The target was an M15 family metallopeptidase from Catenibacterium.

Target sequence: DFDKLEIYYQMRPLYDDYSYVDDTEYYIELLKNRGLSDKLIRSFFADACNNYSRYGLTTLMTQANNHEIFLIADPSSLLTTLNDTSYIGAYVPHNLVLMSDIHRLKYAMYLENDAYEALKKMIEAMPDDIAEDFYVKEAYESFNDFQYSNPALAGKDERQLGRTVSIASKSIAYQTFETSALSQWLEAHSYEYGFILRYPKRMASSTNHVYDSHYYRYIGKKTANKIYKENSCIEEYIQKEAVK

Starting minibinder sequence: MEEIVRKIIEVLDKAEENLHKILEELLSPPDPNSEESKELQKIIFERIDKIQEFPEKIEKKFKK

This is the structural model for those sequences.
């Protein structure tokens, strides 16, 4: 009664051998055991096969038996948030680019292309003294990067989405970054370029994260403007939109 | 050749990370604004910039 043919066709391009046949059967059964309907299973694969590699799907499905963890089939959404109850496995954004022409901690740093282009426009808009003080300390971190540095974060940290930067000052110590003219400029203007301060002090209960003056998240200009004007966060924005 | 280039970039990136750790010490109390501290900060940033130019030149040369 359940039509699996479409799911097999979606899985096949991820593989270079016939293993997709057995893996598809296994993954369908795992999702059935989570209580997903046939309709939800089909939509899960439609999203997941578009977003994940074979390796990405394998790592995502390792959490299928943990019913307290939400498996995110489409992490590419601009508003995706991650917490202790969500998981993206070894997801890799499709359009990562080297952060060319951006002052940064080290050479091999990457960002999703739309966030990268928006960041360049934001830097171009900075007064010269602010721009000269600016550098990116952190950006995209892969699942494997976290496996080596902090395994608890692998598949659970928003830096893996490729739309977050940690910004630092060349002249002000990292611990006191919030006192810098750079930090103040970013808080006043980043929303104009689609970035928000991800973990503001007054939103800690809603984000479930302590204040951090360094992290800026790309969510697009439309949503960034609304969040800025409402003095809110992604979590509250999503909750308000769901009530509508 | 690709593997050797990747290893070069990894070594240089680690050096940049270590230079930034030293920079953070210089920016921290007790004496971040002394003339000696500011001169060292400037020298370190100039070295970081130079280090980052090297992988760019290598990739341009070996991508063609």
């Amino acid at each position: 009664d359940f039509d699996k043919l479409e799911i097999y066709y979606q899985m096949r391009p991820l593989y270079d051998d016939y293993s997709y046949v057995d893996d598809t059967e296994y993954y369908i059964e795992l999702l059935k055991n989570r209580g997903l309907s046939d309709k939800l299973i089909r939509s899960f694969f439609a999203d997941a096969c578009n977003n994940y590699s074979r390796y990405g799907l394998t790592t995502l499905m390792t959490q299928a038996n943990n019913h307290e963890i939400f498996l995110i089939a489409d992490p590419s959404s601009l508003l995706t948030t991650l917490n202790d109850t969500s998981y993206i496995g070894a997801y890799v954004p499709h359009n990562l680019v080297l952060m060319s022409d951006i002052h940064r901690l080290k050479y091999a740093m990457y960002l999703e292309n739309d966030a990268y282009e928006a960041l360049k426009k934001m830097i171009e808009a900075m007064p010269d003294d602010i721009a000269e003080d600016f550098y990116v300390k952190e950006a995209y971190e892969s699942f494997n990067d976290f496996q080596y540095s902090n395994p608890a974060l692998a598949g659970k940290d928003e830096r893996q989405l490729g739309r977050t930067v940690s910004i630092a000052s060349k002249s002000i110590a990292y611990q006191t970054f919030e006192t810098s003219a750079l930090s103040q400029w970013l808080e006043a203007h980043s929303y104009e370029y689609g970035f928000i301060l991800r973990y503001p002090k007054r939103m800690a209960s809603s984000t479930n994260h302590v204040y951090d003056s360094h992290y800026y998240r790309y969510i697009g200009k439309k949503t960034a403007n609304k969040i800025y004007k409402e003095n809110s966060c992604i979590e509250e924005y999503i909750q308000k939109e769901a009530v509508k | 050749m690709e593997e050797i280039v990747r290893k070069i970039i990894e070594v240089l990136d680690k050096a940049e990370e270590n230079l930034h750790k030293i920079l953070e010490e210089l920016l921290s109390p007790p004496d971040p604004n002394s003339e000696e501290s500011k001169e060292l900060q400037k020298i370190i940033f100039e070295r970081i910039d130079k280090i980052q130019e090297f992988p760019e030149k290598i990739e341009k040369k070996f991508k063609k």

All structures and changes in binding were computed predictions, not measurements.

The first candidate carried Q52M, in the binder's second helix, and was predicted to weaken binding greatly. Q52 had hydrogen-bonded to the backbone of target R104 and rested against K106. Methionine has no amide to make that bond, which may be part of why the binder could no longer be placed reliably. The starting design remained the reference.

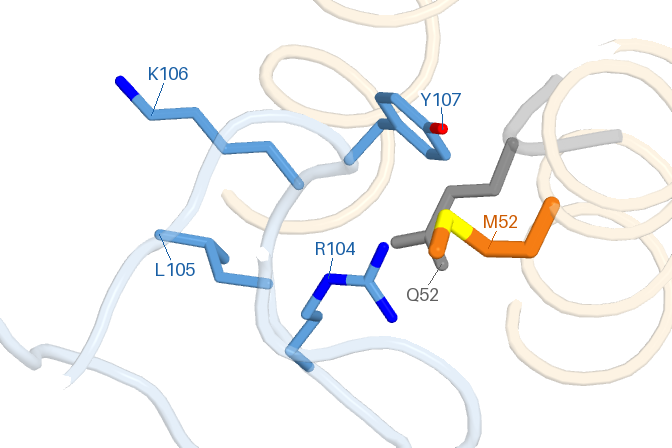
Q52M beside target R104, L105, K106 and Y107, with the old side chain in gray, the new one in orange and target residues in blue. The close-ups each come from a single predicted structure, whose polar contacts are dashed; only those that persist from model to model count as bonds in the text.

Next came P55M, a turn along the same helix, and the predicted effect was positive. Both side chains lay against target Y107, but methionine probably fitted the ring better and spared the helix a proline. Binder H20 gained a hydrogen bond to the backbone of target L105, while binder Q52 traded its packing on K106 for Y107. This became the reference.

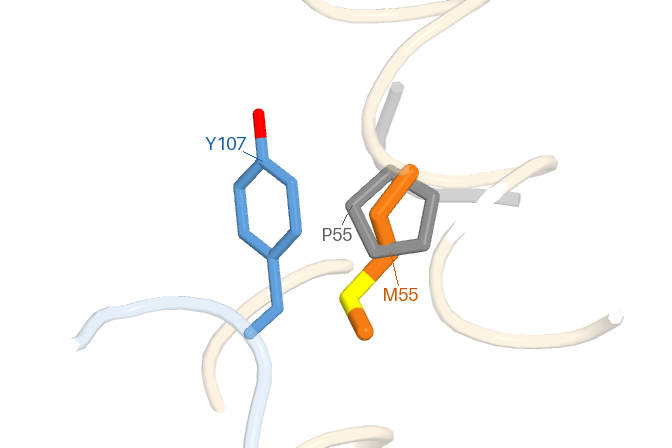
P55M beside target Y107.

The pair F45M/E56R, both in the second helix, was predicted to be very harmful. Binder F45 had packed against target Y135 and K170, and E56 had grazed Y107; afterward, no dependable binding arrangement emerged. Losing the aromatic ring or reversing the charge could each have been responsible, and neither mutation was kept.

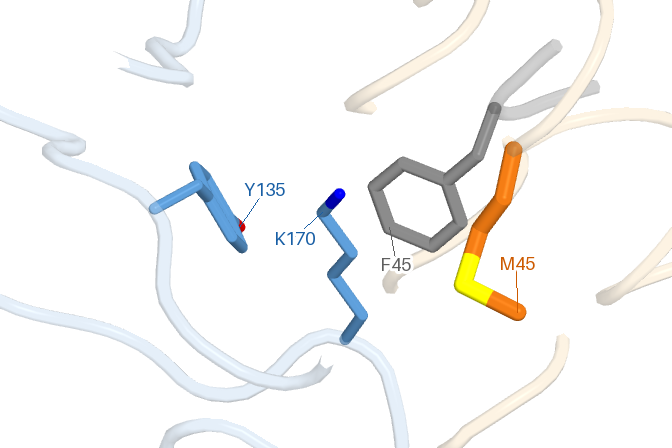
F45M with target Y135 and K170.

A candidate with F45W alone was predicted to strengthen binding. Tryptophan met the same target residues as phenylalanine, Y135 and K170. Its broader ring plausibly covered more of the tyrosine and of the lysine's hydrocarbon stem. W45 joined M55 in the reference.

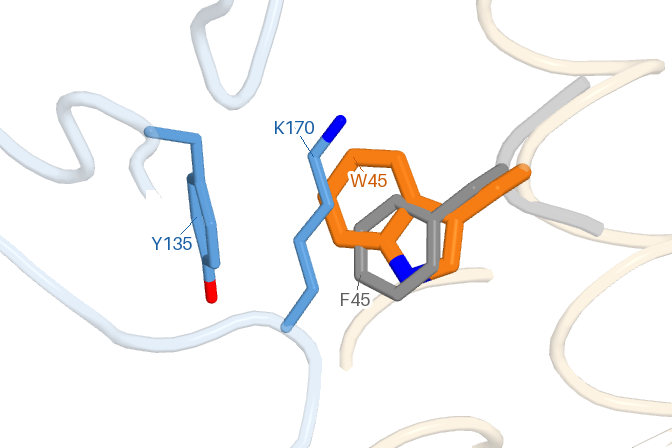
F45W with target Y135 and K170.

For E16Y/E56M, one mutation in each helix, the predicted effect was strongly negative. Binder E16 had leaned on target K106, and E56 on target Y107, but the new candidate had no trustworthy placement. Removing acidic side chains near a lysine-bearing loop may have hurt, as may the bulk of tyrosine. The two effects could not be separated, and the reference stood.

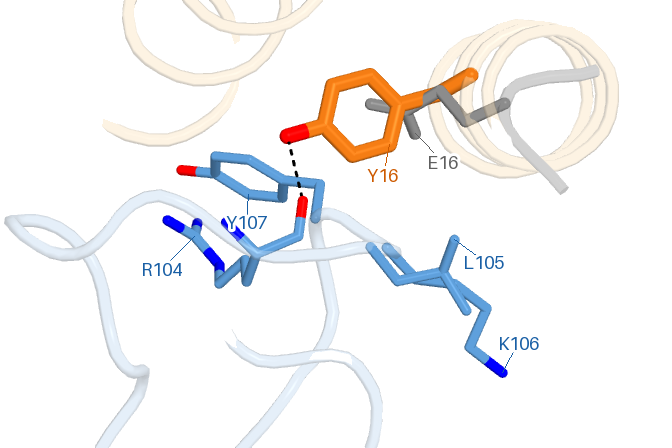
E16Y near target R104, L105, K106 and Y107.

Back at position 52, Q52A was predicted to be deleterious. Alanine kept neither the hydrogen bond to the backbone of target R104 nor the contact with Y107, and binder E16 came away from target K106. Since both a small and a long nonpolar replacement fared worse, the glutamine's amide seemed to matter. Q52 stayed.

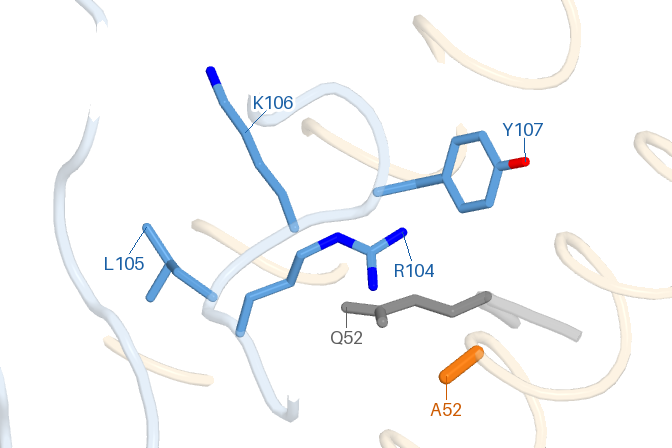
Q52A near target R104, L105, K106 and Y107.

The mutation D49L, in the second helix, was predicted to weaken binding. Aspartate had only brushed target H103, whereas leucine settled against it, and binder E56 gained a hydrogen bond to target S100. In the first helix, however, I9 left target Y107, and D13 lost both its contact with K106 and its bond to the Y107 backbone. The local gain apparently cost more valuable contacts, and it was not kept.

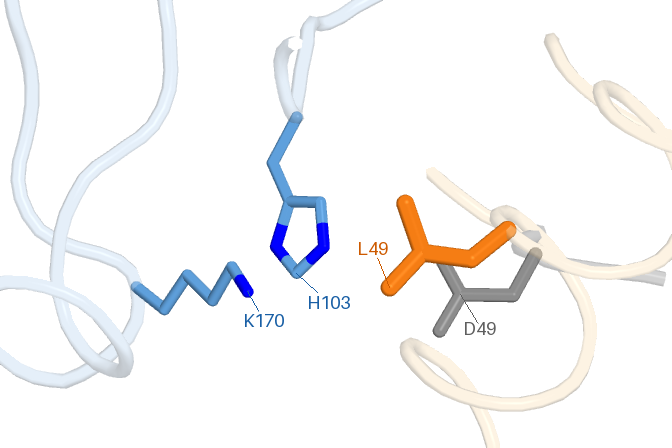
D49L with target H103 and K170.

In the first helix, H20Y had a negative predicted effect. Histidine had packed against target L105 and Y135 and hydrogen-bonded to the L105 backbone. Tyrosine kept the packing and reached target K137, but gave up the bond. Binder Q52 picked up a bond to that backbone, while E16 lost touch with target K106. The larger ring may have fitted less well despite its extra reach, and H20 was retained.

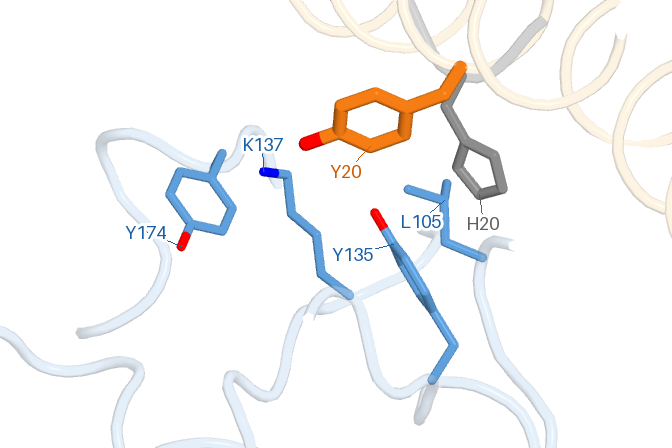
H20Y among target L105, Y135, K137 and Y174.

The candidate with E56Q was predicted to be neutral. Glutamate had rested on target Y107, while glutamine only skimmed it and S100. Neither the charge nor that packing appeared to contribute much, and the reference was unchanged.

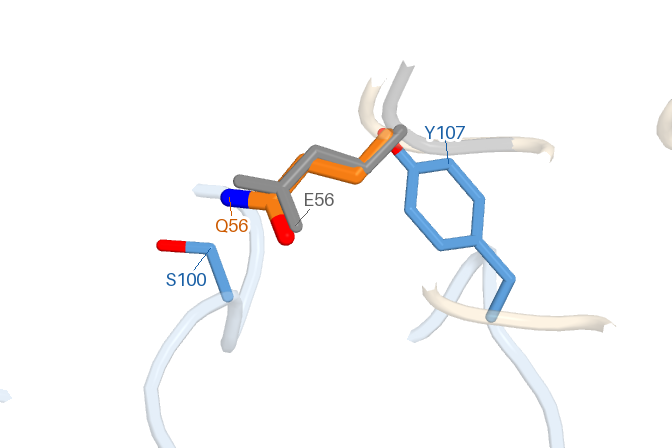
E56Q with target S100 and Y107.

With D13P, in the first helix, binding was predicted to weaken sharply. D13 had sat against target K106 and Y107 and hydrogen-bonded to the backbone of Y107 and A108, a natural role for a carboxylate facing a loop's exposed NH groups. Proline made no lasting contact, binder I9 lost target Y107, and even distant E24 let go of target Y174. Proline probably both removed an anchor and distorted the helix. It was discarded.

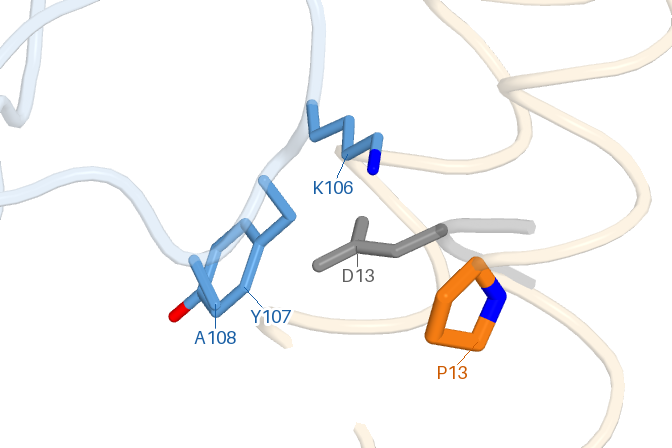
D13P beside target K106, Y107 and A108.

The combination I9K/D13N was predicted to be highly deleterious. Binder I9 had touched target Y107 and D13 had gripped the loop around it, but neither replacement engaged the target steadily. Binder E17, H20 and E24 also lost contacts. Asparagine may be a poor substitute for the charged acceptor, or the new lysine may have been unwelcome near target K106. Both were left behind.

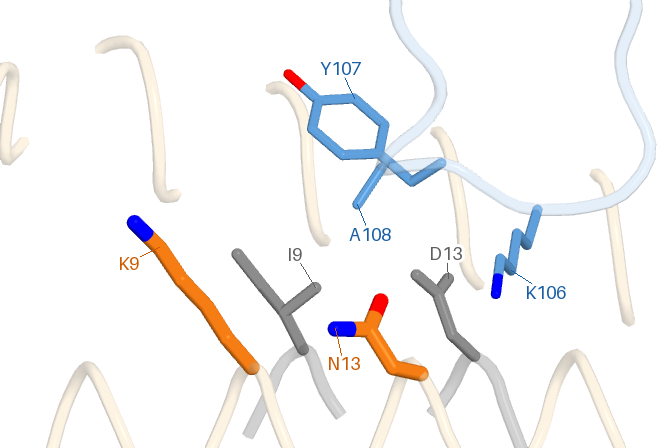
I9K/D13N beside target K106, Y107 and A108.

Then came E24Q/Q41R, one mutation in each helix, which was predicted to be beneficial. Q24 preserved the glutamate's hydrogen bond to the backbone of target Y174, though not its packing. Q41 had been at the fringe of target K170, and R41 lightly touched both K170 and S171. Elsewhere, binder L27 gained contact with target I172, and binder D49 hydrogen-bonded to target H103. The binder may have seated a little better, although neither mutation could be credited alone. Both entered the reference.

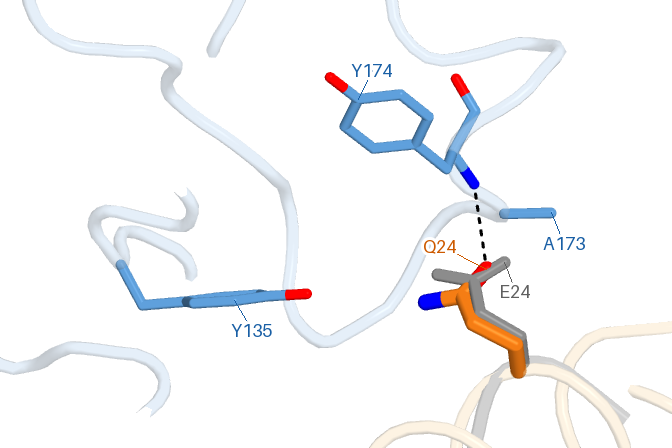
E24Q with target Y135, A173 and Y174.

Against this new reference, the predicted effect of I48D, in the second helix, was strongly negative. Isoleucine had made only glancing contact with target R104 and L105, and aspartate made none that persisted. Binder E16 lost target K106 and its bond to the Y107 backbone, D49 lost its bond to target H103, and Q52 gained one to the backbone of target L105. A charge in a partly buried, nonpolar spot was a plausible cause, and I48 stayed.

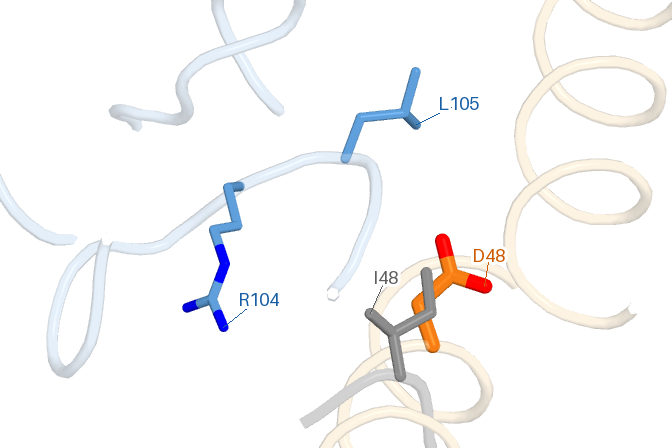
I48D near target R104 and L105.

At the same position, I48M was predicted to be harmless. Methionine just reached target L105, and binder E16, D49 and Q52 showed the same changes as with aspartate. Those changes therefore did not explain the previous penalty, which pointed instead to a need for nonpolar character here. With no clear gain, the reference was kept.

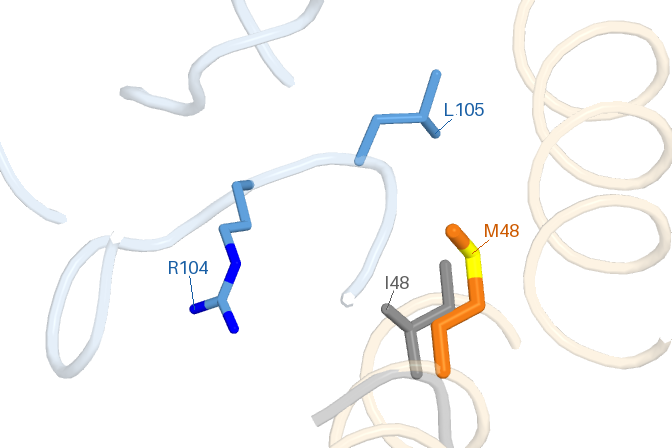
I48M near target R104 and L105.

Toward the end of the second helix, E59D was predicted to be neutral. The shorter acid still hydrogen-bonded to target Y107 and lay against it, suggesting some freedom in side-chain length. Binder D49 again lost its bond to target H103 without evident cost. E59 remained in the reference.

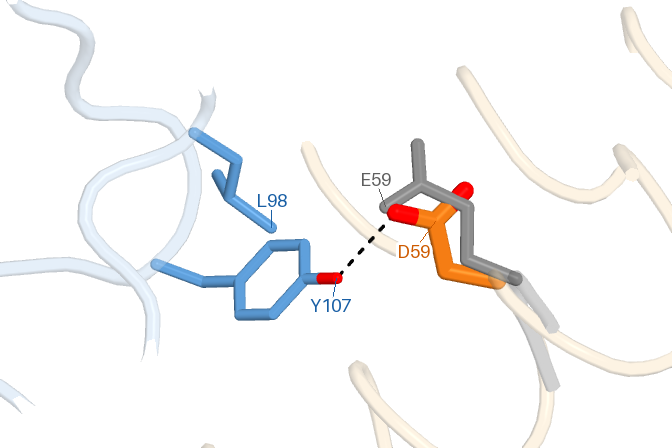
E59D with target L98 and Y107.

The candidate E17I/W45F was predicted to weaken binding severely. In the first helix, E17 had formed a salt bridge with target K106, and isoleucine found no stable partner. Phenylalanine still met target Y135 and K170, but the whole binder shifted: its P32 and N33 reached target A173, while I9 and D13 lost contacts around target Y107. The missing salt bridge likely contributed, but W45F also undid an earlier gain, so the blame could not be assigned to one. Neither was adopted.

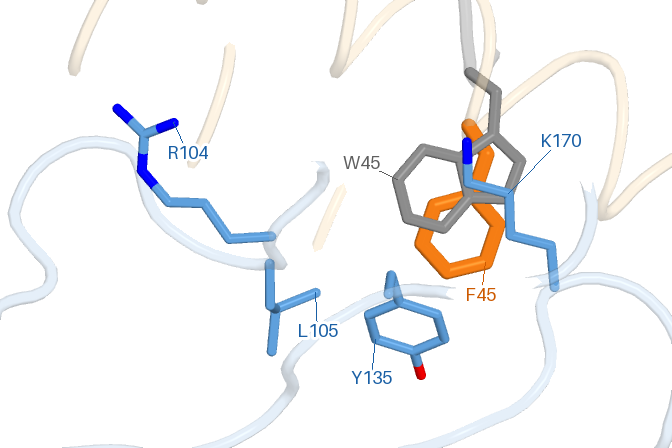
W45F among target R104, L105, Y135 and K170.

On its own, D13S was predicted to be harmful. Serine, shorter and uncharged, held none of the aspartate's contacts with the target loop. Binder E17 lost its salt bridge to target K106, and H20 left target Y135. New contacts from binder E16 to target Y107, and from E56 to target L98 and S100, evidently did not compensate. This suggested that the aspartate itself mattered, beyond any helix damage from proline, and D13 stayed.

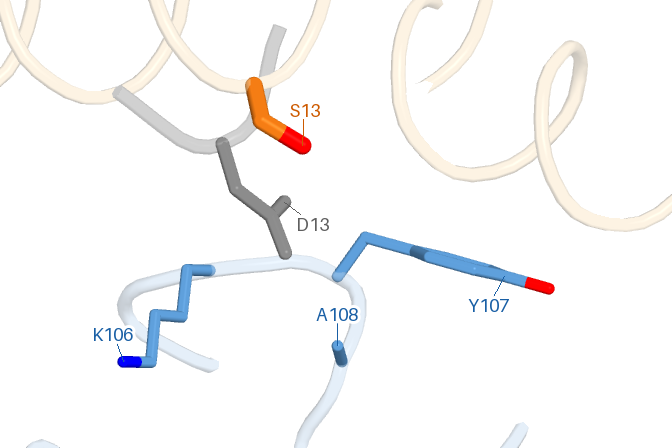
D13S beside target K106, Y107 and A108.

For E17Y/H20K, both in the first helix, the predicted effect was strongly negative. The mutations removed the acid paired with target K106 and the ring lying against target L105 and Y135, and no reliable complex was found. Added positive charge near K106 may have compounded those losses, though the individual contributions were unresolved. The reference held.

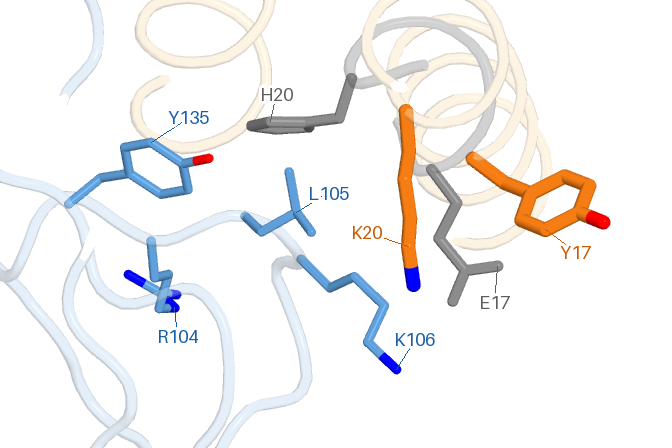
E17Y/H20K near target R104, L105, K106 and Y135.

The best design overall carried E24Q/Q41R/F45W/P55M and was predicted to bind far more strongly than the start, with a confidently modelled interface.

Final sequence: MEEIVRKIIEVLDKAEENLHKILQELLSPPDPNSEESKELRKIIWERIDKIQEFMEKIEKKFKK

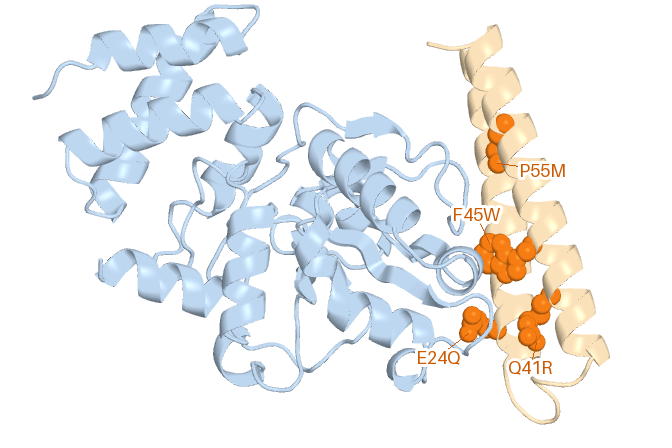
The whole final complex, with the target in pale blue, the binder in pale orange and the side chains of E24Q/Q41R/F45W/P55M as orange spheres.

So what did this target want? The predictions favored a binder that held the target's R104 to A108 loop with polar side chains: aspartate at binder position 13 and glutamine at 52 for the backbone, and glutamate at 17 for K106. Around target Y107, they favored methionine over proline at 55, alongside isoleucine at 9 and an acid of either length at 59. Toward target Y135 and K170, they preferred tryptophan at 45, with histidine rather than tyrosine at 20 against L105 and Y135. Binder Q24 and L27 held the target's S171 to Y174 stretch, with Q24 and R41 favored as a pair. Position 48 did best when nonpolar, and 56 tolerated glutamine.

The predictions argued against replacing binder D13 or Q52, putting an acid at 48, or making the combined changes that removed acids near target K106. They also warned against chasing a new contact, as with leucine at 49 or tyrosine at 20, at the expense of the existing hold on the loop.